A helical minibinder against a bacterial fructokinase

The starting design is a 68-residue minibinder of three helices, set against a fructokinase from Pseudomonadota, of which the sequence here may be a single domain.

Target: MFGVILGTGVGGGIVVNGRLLQGPNAITGEWGHNPLPWPAVISGIDERPGPKCYCGREGCIETFLSGPGLAGDHERATRRTMDAAEIIKRASAHHGDAKATLDRYEGRLARALASVINLLDPDVIVLGGGLSSIERLYQSVPELWQTWVFSDRADTLLKRNEHGPASGVRGAAWLWQVNEITG

Starting binder: MTPSEKAEKALEKIFADFEASGDSSPMAKHILIQKATIIFLLLYANPDATTDDLKERLEAFDRKRGLV

In silico complex, binder last:
Amino acid sequence: MFGVILGTGVGGGIVVNGRLLQGPNAITGEWGHNPLPWPAVISGIDERPGPKCYCGREGCIETFLSGPGLAGDHERATRRTMDAAEIIKRASAHHGDAKATLDRYEGRLARALASVINLLDPDVIVLGGGLSSIERLYQSVPELWQTWVFSDRADTLLKRNEHGPASGVRGAAWLWQVNEITG
Amino acid sequence: MTPSEKAEKALEKIFADFEASGDSSPMAKHILIQKATIIFLLLYANPDATTDDLKERLEAFDRKRGLV
């Protein structure tokens, strides 16, 4: 199993035989600071070198797939500031710019997860965090990752966390804007 | 407690510790997300994990990251 948090940042973790891997430095699953795989020009938007990351690199997965990453992509595409929650709401109402932003997000998520599938071949990928509430991900992303997985067949399931804090606690550490939580 | 209740309690603790630290740096926020990921995945993989199991795992994380 590969676990993913999509919120104010991008978290990851690996479970093998029911056990969470930790590693000698407790950095197992830090995929959010790997570069976005297969960067391209998507609808006139060049993903290279990508946004600046606080880690000192450019184009980390986190800079695209976090809540701030989603909002930053929308602002670059439209020259309008909008938080990620509003972008998602407008995409559900079929607003063209918001829908285009979410279409790019899904393609990026699919490529990023395909690179993990190529390495781990997990039975399931589980999404948590505020962005895991985007219902369309669970159909579109598995369809899109087929292009990038190095196999004619990818049986990896994409699931939303039903037992985690994303289902019960919306103001917690991996929801959007941790520093703006009002209690 | 249910797995969701255990997760909520553990998250409230790590968030309270984060706020009490006064450190809002990107690295402090990143550590908070890593701890949240640990809680999430441990309870998803083992819904019967106890609050002591969670505490032990978070303490091991702190030691390996040099936070204690």

The binder's second helix lies across the target's glycine-rich strands. Its Thr37, Phe40, Leu41 and Tyr44 cover a surface that includes the target's Gly3, Gly12, Gly13 and Val126, while its His30 and Gln34 hydrogen-bond to the target's Glu30. The third helix follows the target loop from Leu20 to Ile27, and the first reaches the target near His163 and Val169. Nothing here was measured: all structures and effects on binding are computed. Every replacement is made in the binder, and each mutant is built on and compared with the best design so far.

The mutant Ile31→Arg + Ile33→Phe is predicted to bind about as well as the start. Position 31 makes no steady contact as either residue. Ile33 touches only the target's Gly9, whereas the phenyl ring also reaches Ile5, Val10, Gly11 and Trp174. Meanwhile the binder's Phe40 loses the target's Gly3 and Val126, so gains and losses may cancel. The starting design stays.

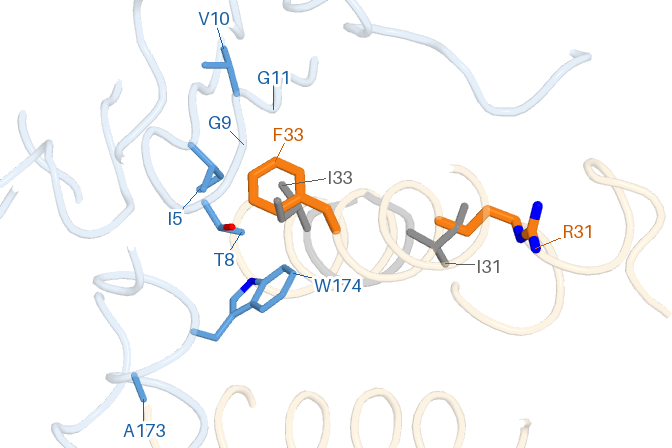
Ile31→Arg + Ile33→Phe, with the target's Ile5, Gly9, Val10, Gly11 and Trp174; old side chains are gray, new ones orange and target residues blue. Throughout, dashed lines are the polar contacts of just the one model drawn; some don't hold up in repeat predictions, and the text doesn't count them.

Ile31→Arg alone is expected to leave affinity essentially unchanged. Again the position stays clear of the target. The binder's Arg65 trades its salt bridge with the target's Glu30 for a hydrogen bond to the backbone of Asn25, and the replacement is not kept.

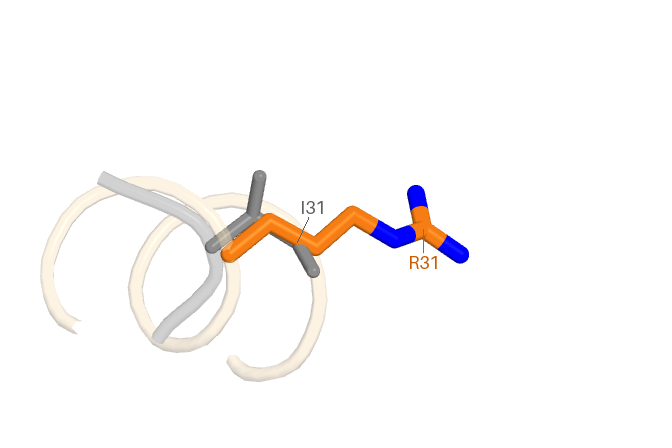
Ile31→Arg, with no target residue near enough to be drawn.

With Ala36→Tyr, predicted binding is much the same. The alanine has no steady partner, while the tyrosine reaches the target's Ile5 and Pro165, and the binder's His30 stops packing against the target's Tyr54. There appears to be room for a ring here but little benefit from one, and alanine stays.

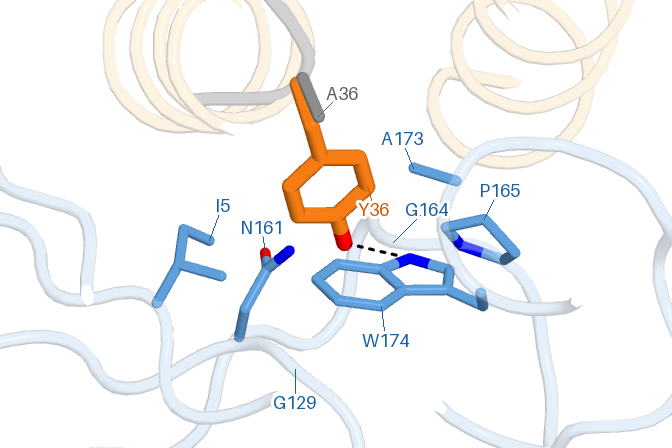
Ala36→Tyr, with target residues including Ile5, Pro165 and Trp174.

Pro3→Ser is predicted neither to improve nor to impair binding appreciably. Proline rests against the target's His163 and serine does not, which suggests that this contact at the tip of the first helix contributes little. The start remains the best design so far.

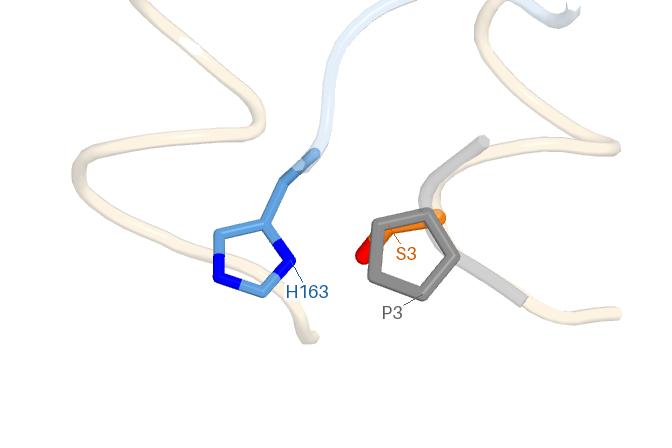
Pro3→Ser, with the target's His163.

For Leu11→Ile + Thr37→His, the prediction is little change in affinity. Position 11 exchanges the target's Pro165 for Gly171, and the histidine adds the target's Gly3, Val4 and Ile5 to the Gly12 that threonine touches. However, the binder's Ile33 and Gln34 lose their packing with the target's Gly9 and Glu30, respectively. The contacts seem to be redistributed without net profit, and neither replacement is kept.

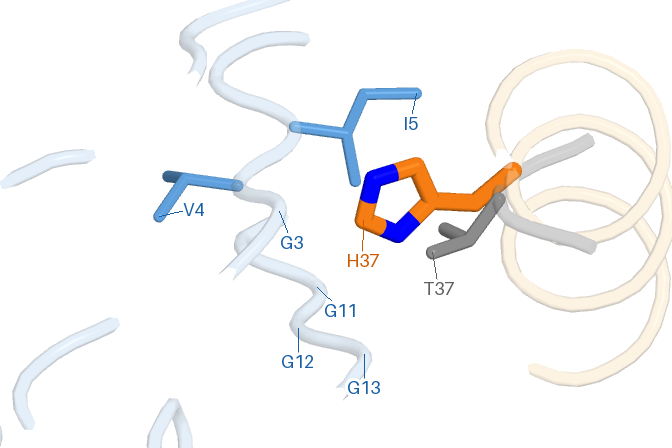
Thr37→His, with the target's Gly3, Val4, Ile5 and Gly11 to Gly13.

The mutant Ile33→Phe + Ile38→Gln is predicted to bind more tightly. Phe33 spreads over the target's Ile5, Gly9, Val10 and Gly11, while Gln38 keeps only a grazing contact with the target's Leu20, against which isoleucine packs. The binder's Lys64 also gains the target's Pro24 and Asn25. Glycines leave the backbone exposed, a surface well suited to a flat ring. Yet Phe33 brought no gain alongside Arg31, and Gln38 is untested alone, so the credit belongs to the pair. Both are carried forward.

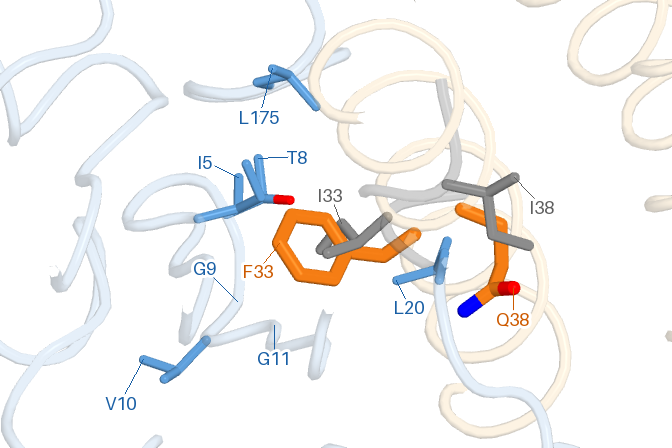
Ile33→Phe + Ile38→Gln, with target residues including Ile5, Gly9, Val10, Gly11 and Leu20.

Asn46→Asp is expected to reduce affinity. Neither side chain makes steady contact from this loop after the second helix, and the only loss is a distant hydrogen bond between the binder's Arg65 and the backbone of the target's Ala26. The new negative charge may be unwelcome, but the contacts do not explain the result. Asparagine is retained.

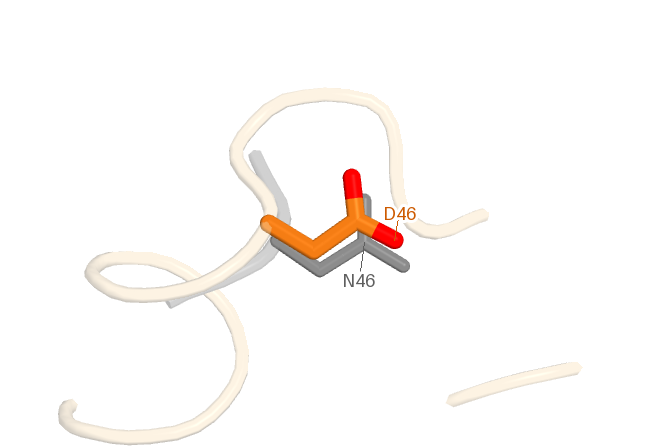
Asn46→Asp, with no target residue close enough to appear.

His30→Asp + Thr51→Asp is predicted to impair binding. The binder's His30 hydrogen-bonds to the target's Glu30 and Tyr54; aspartate keeps only Tyr54 and brings its charge near the target's Glu62. The binder's Arg65 also loses its salt bridge to Glu30. Repulsion between carboxylates is a plausible cause, though Asp51 may contribute even without touching the target. The pair is dropped.

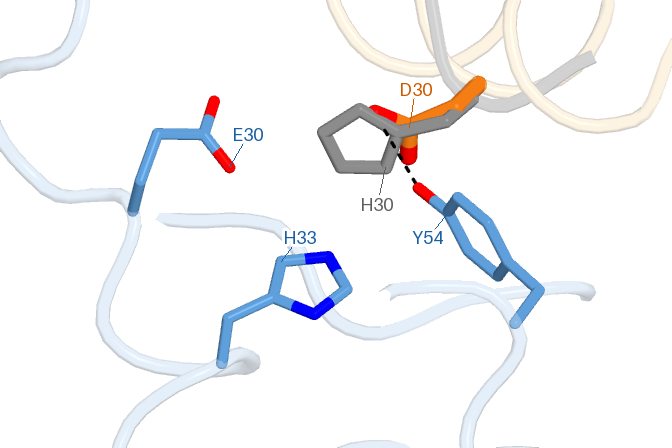
His30→Asp, with the target's Glu30, His33 and Tyr54.

The Phe40→Pro mutant is predicted to bind worse. In the best design so far, the phenylalanine lies against the target's Ile5 and Pro165. Proline keeps Ile5 and touches Leu175 instead, and the binder's His30 loses its hydrogen bond to the target's Glu30. Proline is smaller and lacks the backbone NH that a helix needs, so it may disturb the main binding helix. Phe40 stays.

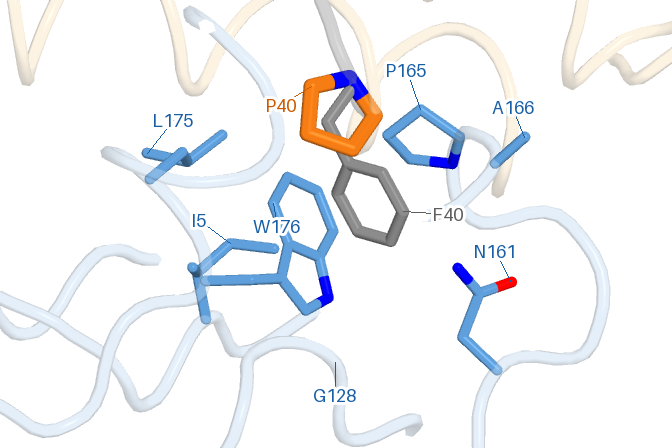
Phe40→Pro, with target residues including Ile5, Pro165 and Leu175.

Leu41→Ala is expected to enhance affinity. Leucine touches the target's Gly3, Gly13 and Leu20, and alanine only Gly13. In return, the binder's Gln34 and Gln38 both form hydrogen bonds to the backbone of the target's Gly12, and its Thr37 packs against that glycine, although its Arg57 gives up bonds to the backbone of the target's Leu20 and Leu21. The likely explanation is that leucine holds the helix off a shallow surface, and a methyl group lets it settle within reach of the strand. This mutant becomes the best design so far.

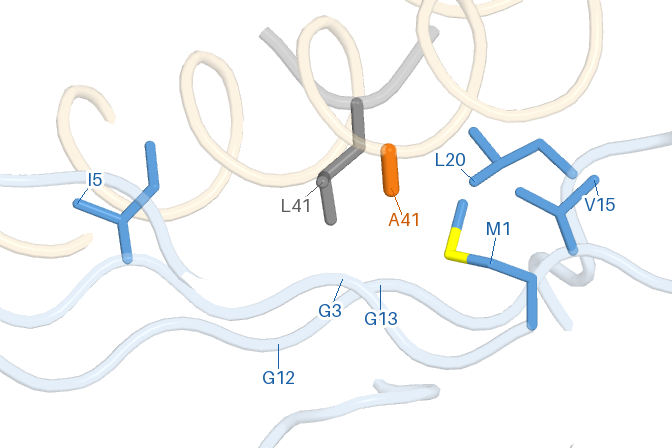
Leu41→Ala, with target residues including Gly3, Gly12, Gly13 and Leu20.

Gln34→Asn + Thr51→Asp is predicted to bind much more weakly. Gln34 hydrogen-bonds to the backbone of the target's Gly12 and packs against Glu30, whereas the shorter asparagine bonds to Glu30 and misses the strand. Position 51 again has no steady partner. New binder contacts with the target's Trp174 and Leu175 apparently fail to compensate. This mutant alone cannot divide the effect between its replacements, and both are discarded.

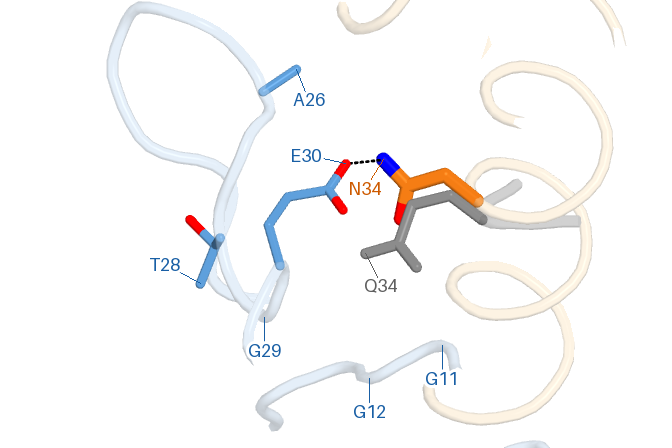
Gln34→Asn, with target residues including Gly12, Thr28 and Glu30.

Met27→Arg + His30→Asp is expected to reduce affinity sharply. The mutant has no reliable modelled placement on the target, so its contacts cannot be read. It gives up a methionine that only brushes the target's Tyr54 and a histidine that both bonds to and packs against Glu30 and Tyr54. The histidine looks the greater loss, but the two are not separated here, and neither replacement is kept.

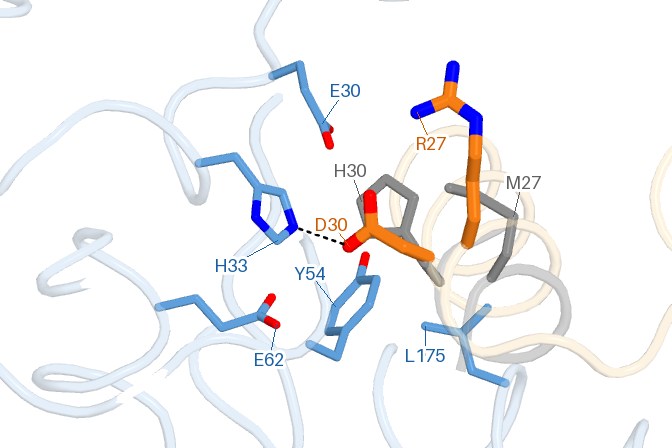
Met27→Arg + His30→Asp, with target residues including Glu30, Tyr54 and Glu62.

For His30→Asp + Asn46→Asp, binding is predicted to be far worse. Once more, the position of the binder is too uncertain to interpret. Besides His30, the mutant replaces an asparagine that, in the design containing Ala41, packs against the target's Gly18 and hydrogen-bonds to its backbone. Aspartate's charged side chain cannot donate a hydrogen bond as the amide can, so either replacement could be costly. The best design so far stands.

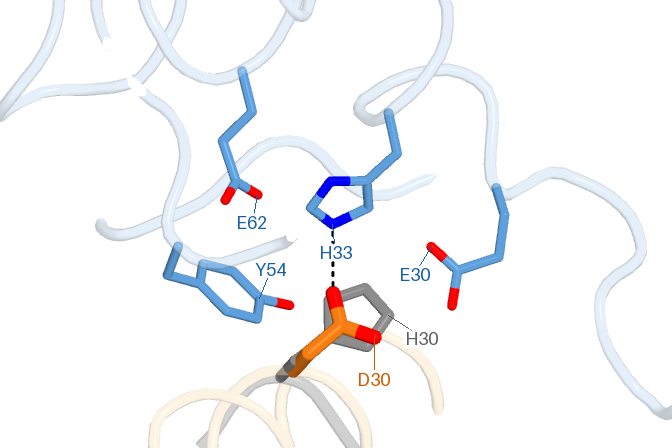
His30→Asp, with the target's Glu30, His33, Tyr54 and Glu62.

Ile31→Arg, now made in the design containing Phe33, Gln38 and Ala41, is predicted to impair binding severely. Position 31 still has no steady target contact. Elsewhere, the binder's Gln38 loses its bond to the target's Gly12, and its Arg57 loses its bonds to the target's Gln22. The effect seems indirect, and the contacts do not show how it arises. A replacement that is neutral in the starting design thus need not remain so once the interface changes. Isoleucine stays.

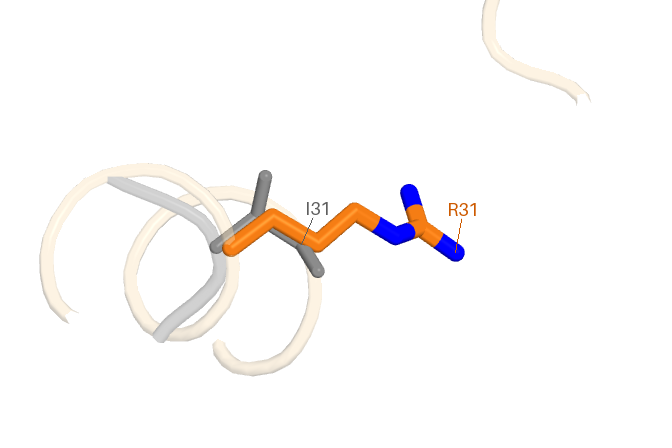
Ile31→Arg, with no target residue within drawing distance.

Gln34→Asn by itself is predicted to bind far more weakly. As before, asparagine bonds to the target's Glu30 and no longer to the Gly12 backbone. The binder's Gln38, Leu42 and Arg57 also lose contacts with the target's Thr28, Leu20 and Gln22, respectively. The amide group is the same, so the missing methylene, and with it the reach to the strand, is the probable cause. The large predicted loss does not require Asp51, and glutamine is retained.

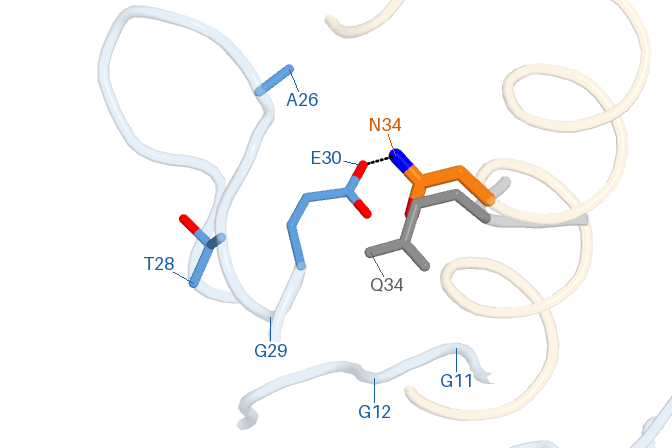
Gln34→Asn, with the target's Gly11, Gly12, Ala26 and Thr28 to Glu30.

On its own, His30→Asp is expected to reduce affinity greatly. Aspartate hydrogen-bonds to the target's His33 and Tyr54, but it forfeits the histidine's bond to Glu30 and sits close to both Glu30 and Glu62. Like charges probably outweigh the bonds it makes, a reading consistent with every mutant containing Asp30. Histidine stays.

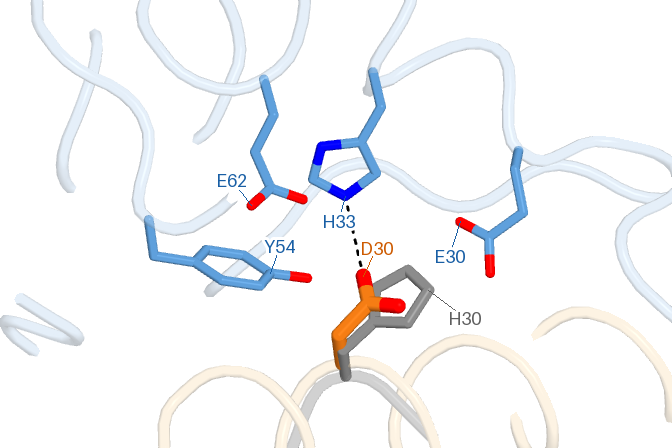
His30→Asp, shown among the target's Glu30, His33, Tyr54 and Glu62.

The mutant Glu8→Leu + Ile31→Arg is predicted to bind much worse. Glu8 rests against the target's Val169, whereas leucine finds no steady partner, Arg31 has none either, and the binder shifts on the target. The bonds from the binder's Gln38 to Gly12 and from its Arg57 to Gln22 disappear, just as with Arg31 alone. That replacement could account for the result, leaving the effect of Leu8 unknown. Neither is adopted.

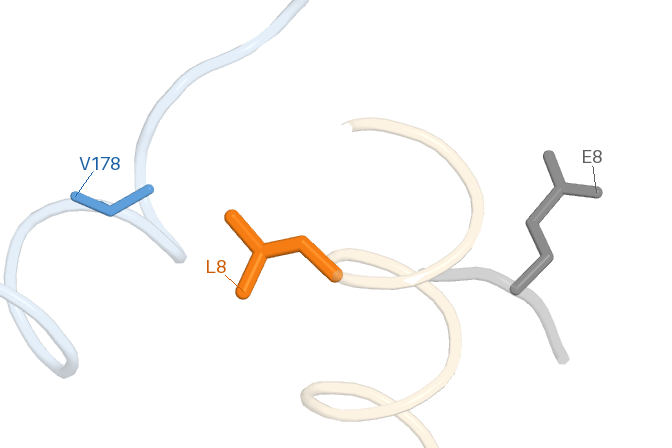
Glu8→Leu, with the target's Val178 and the old binder laid onto the new pose.

The best design overall is Ile33→Phe + Ile38→Gln + Leu41→Ala. It is predicted to bind much more tightly than the start, and its interface is modelled with confidence.

Final binder: MTPSEKAEKALEKIFADFEASGDSSPMAKHILFQKATQIFALLYANPDATTDDLKERLEAFDRKRGLV

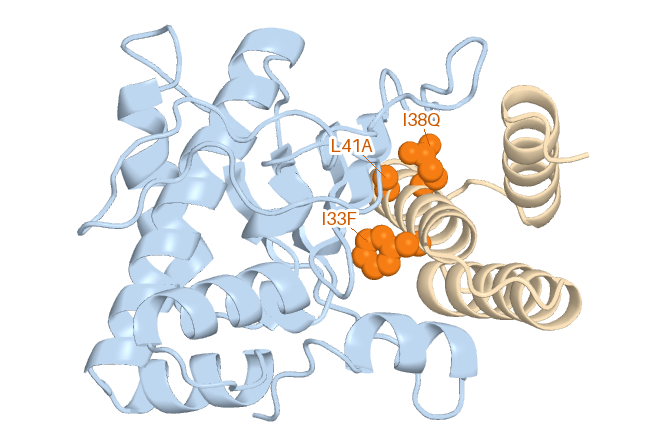
The final complex, with the target pale blue, the binder pale orange and the side chains that differ from the start as orange spheres.

For this target, the predictions favor a helix seated close against the glycine-rich strands. Binder position 41 is best kept small, as alanine over the target's Gly13. Glutamines at 34 and 38 have the length to bond to the backbone of the target's Gly12, and phenylalanine at 33 covers the stretch from Gly9 to Gly11, though Phe33 and Gln38 are supported only as a pair. Position 40 favors phenylalanine over proline, and position 30 suits a histidine that can bond to the target's Glu30 and Tyr54. Along the flank, the binder's Asn46, Arg57, Lys64 and Arg65 supply polar contacts with the target from Gly18 to Glu30.

The predictions argue against aspartate at binder positions 30 and 46, a shorter amide at 34, proline within the binding helix and, in the refined interface, arginine at 31. Extra contacts from larger side chains at 36 or 37 bring no evident gain. What this target appears to reward is a close fit that puts the binder's hydrogen-bonding groups within reach of its exposed backbone.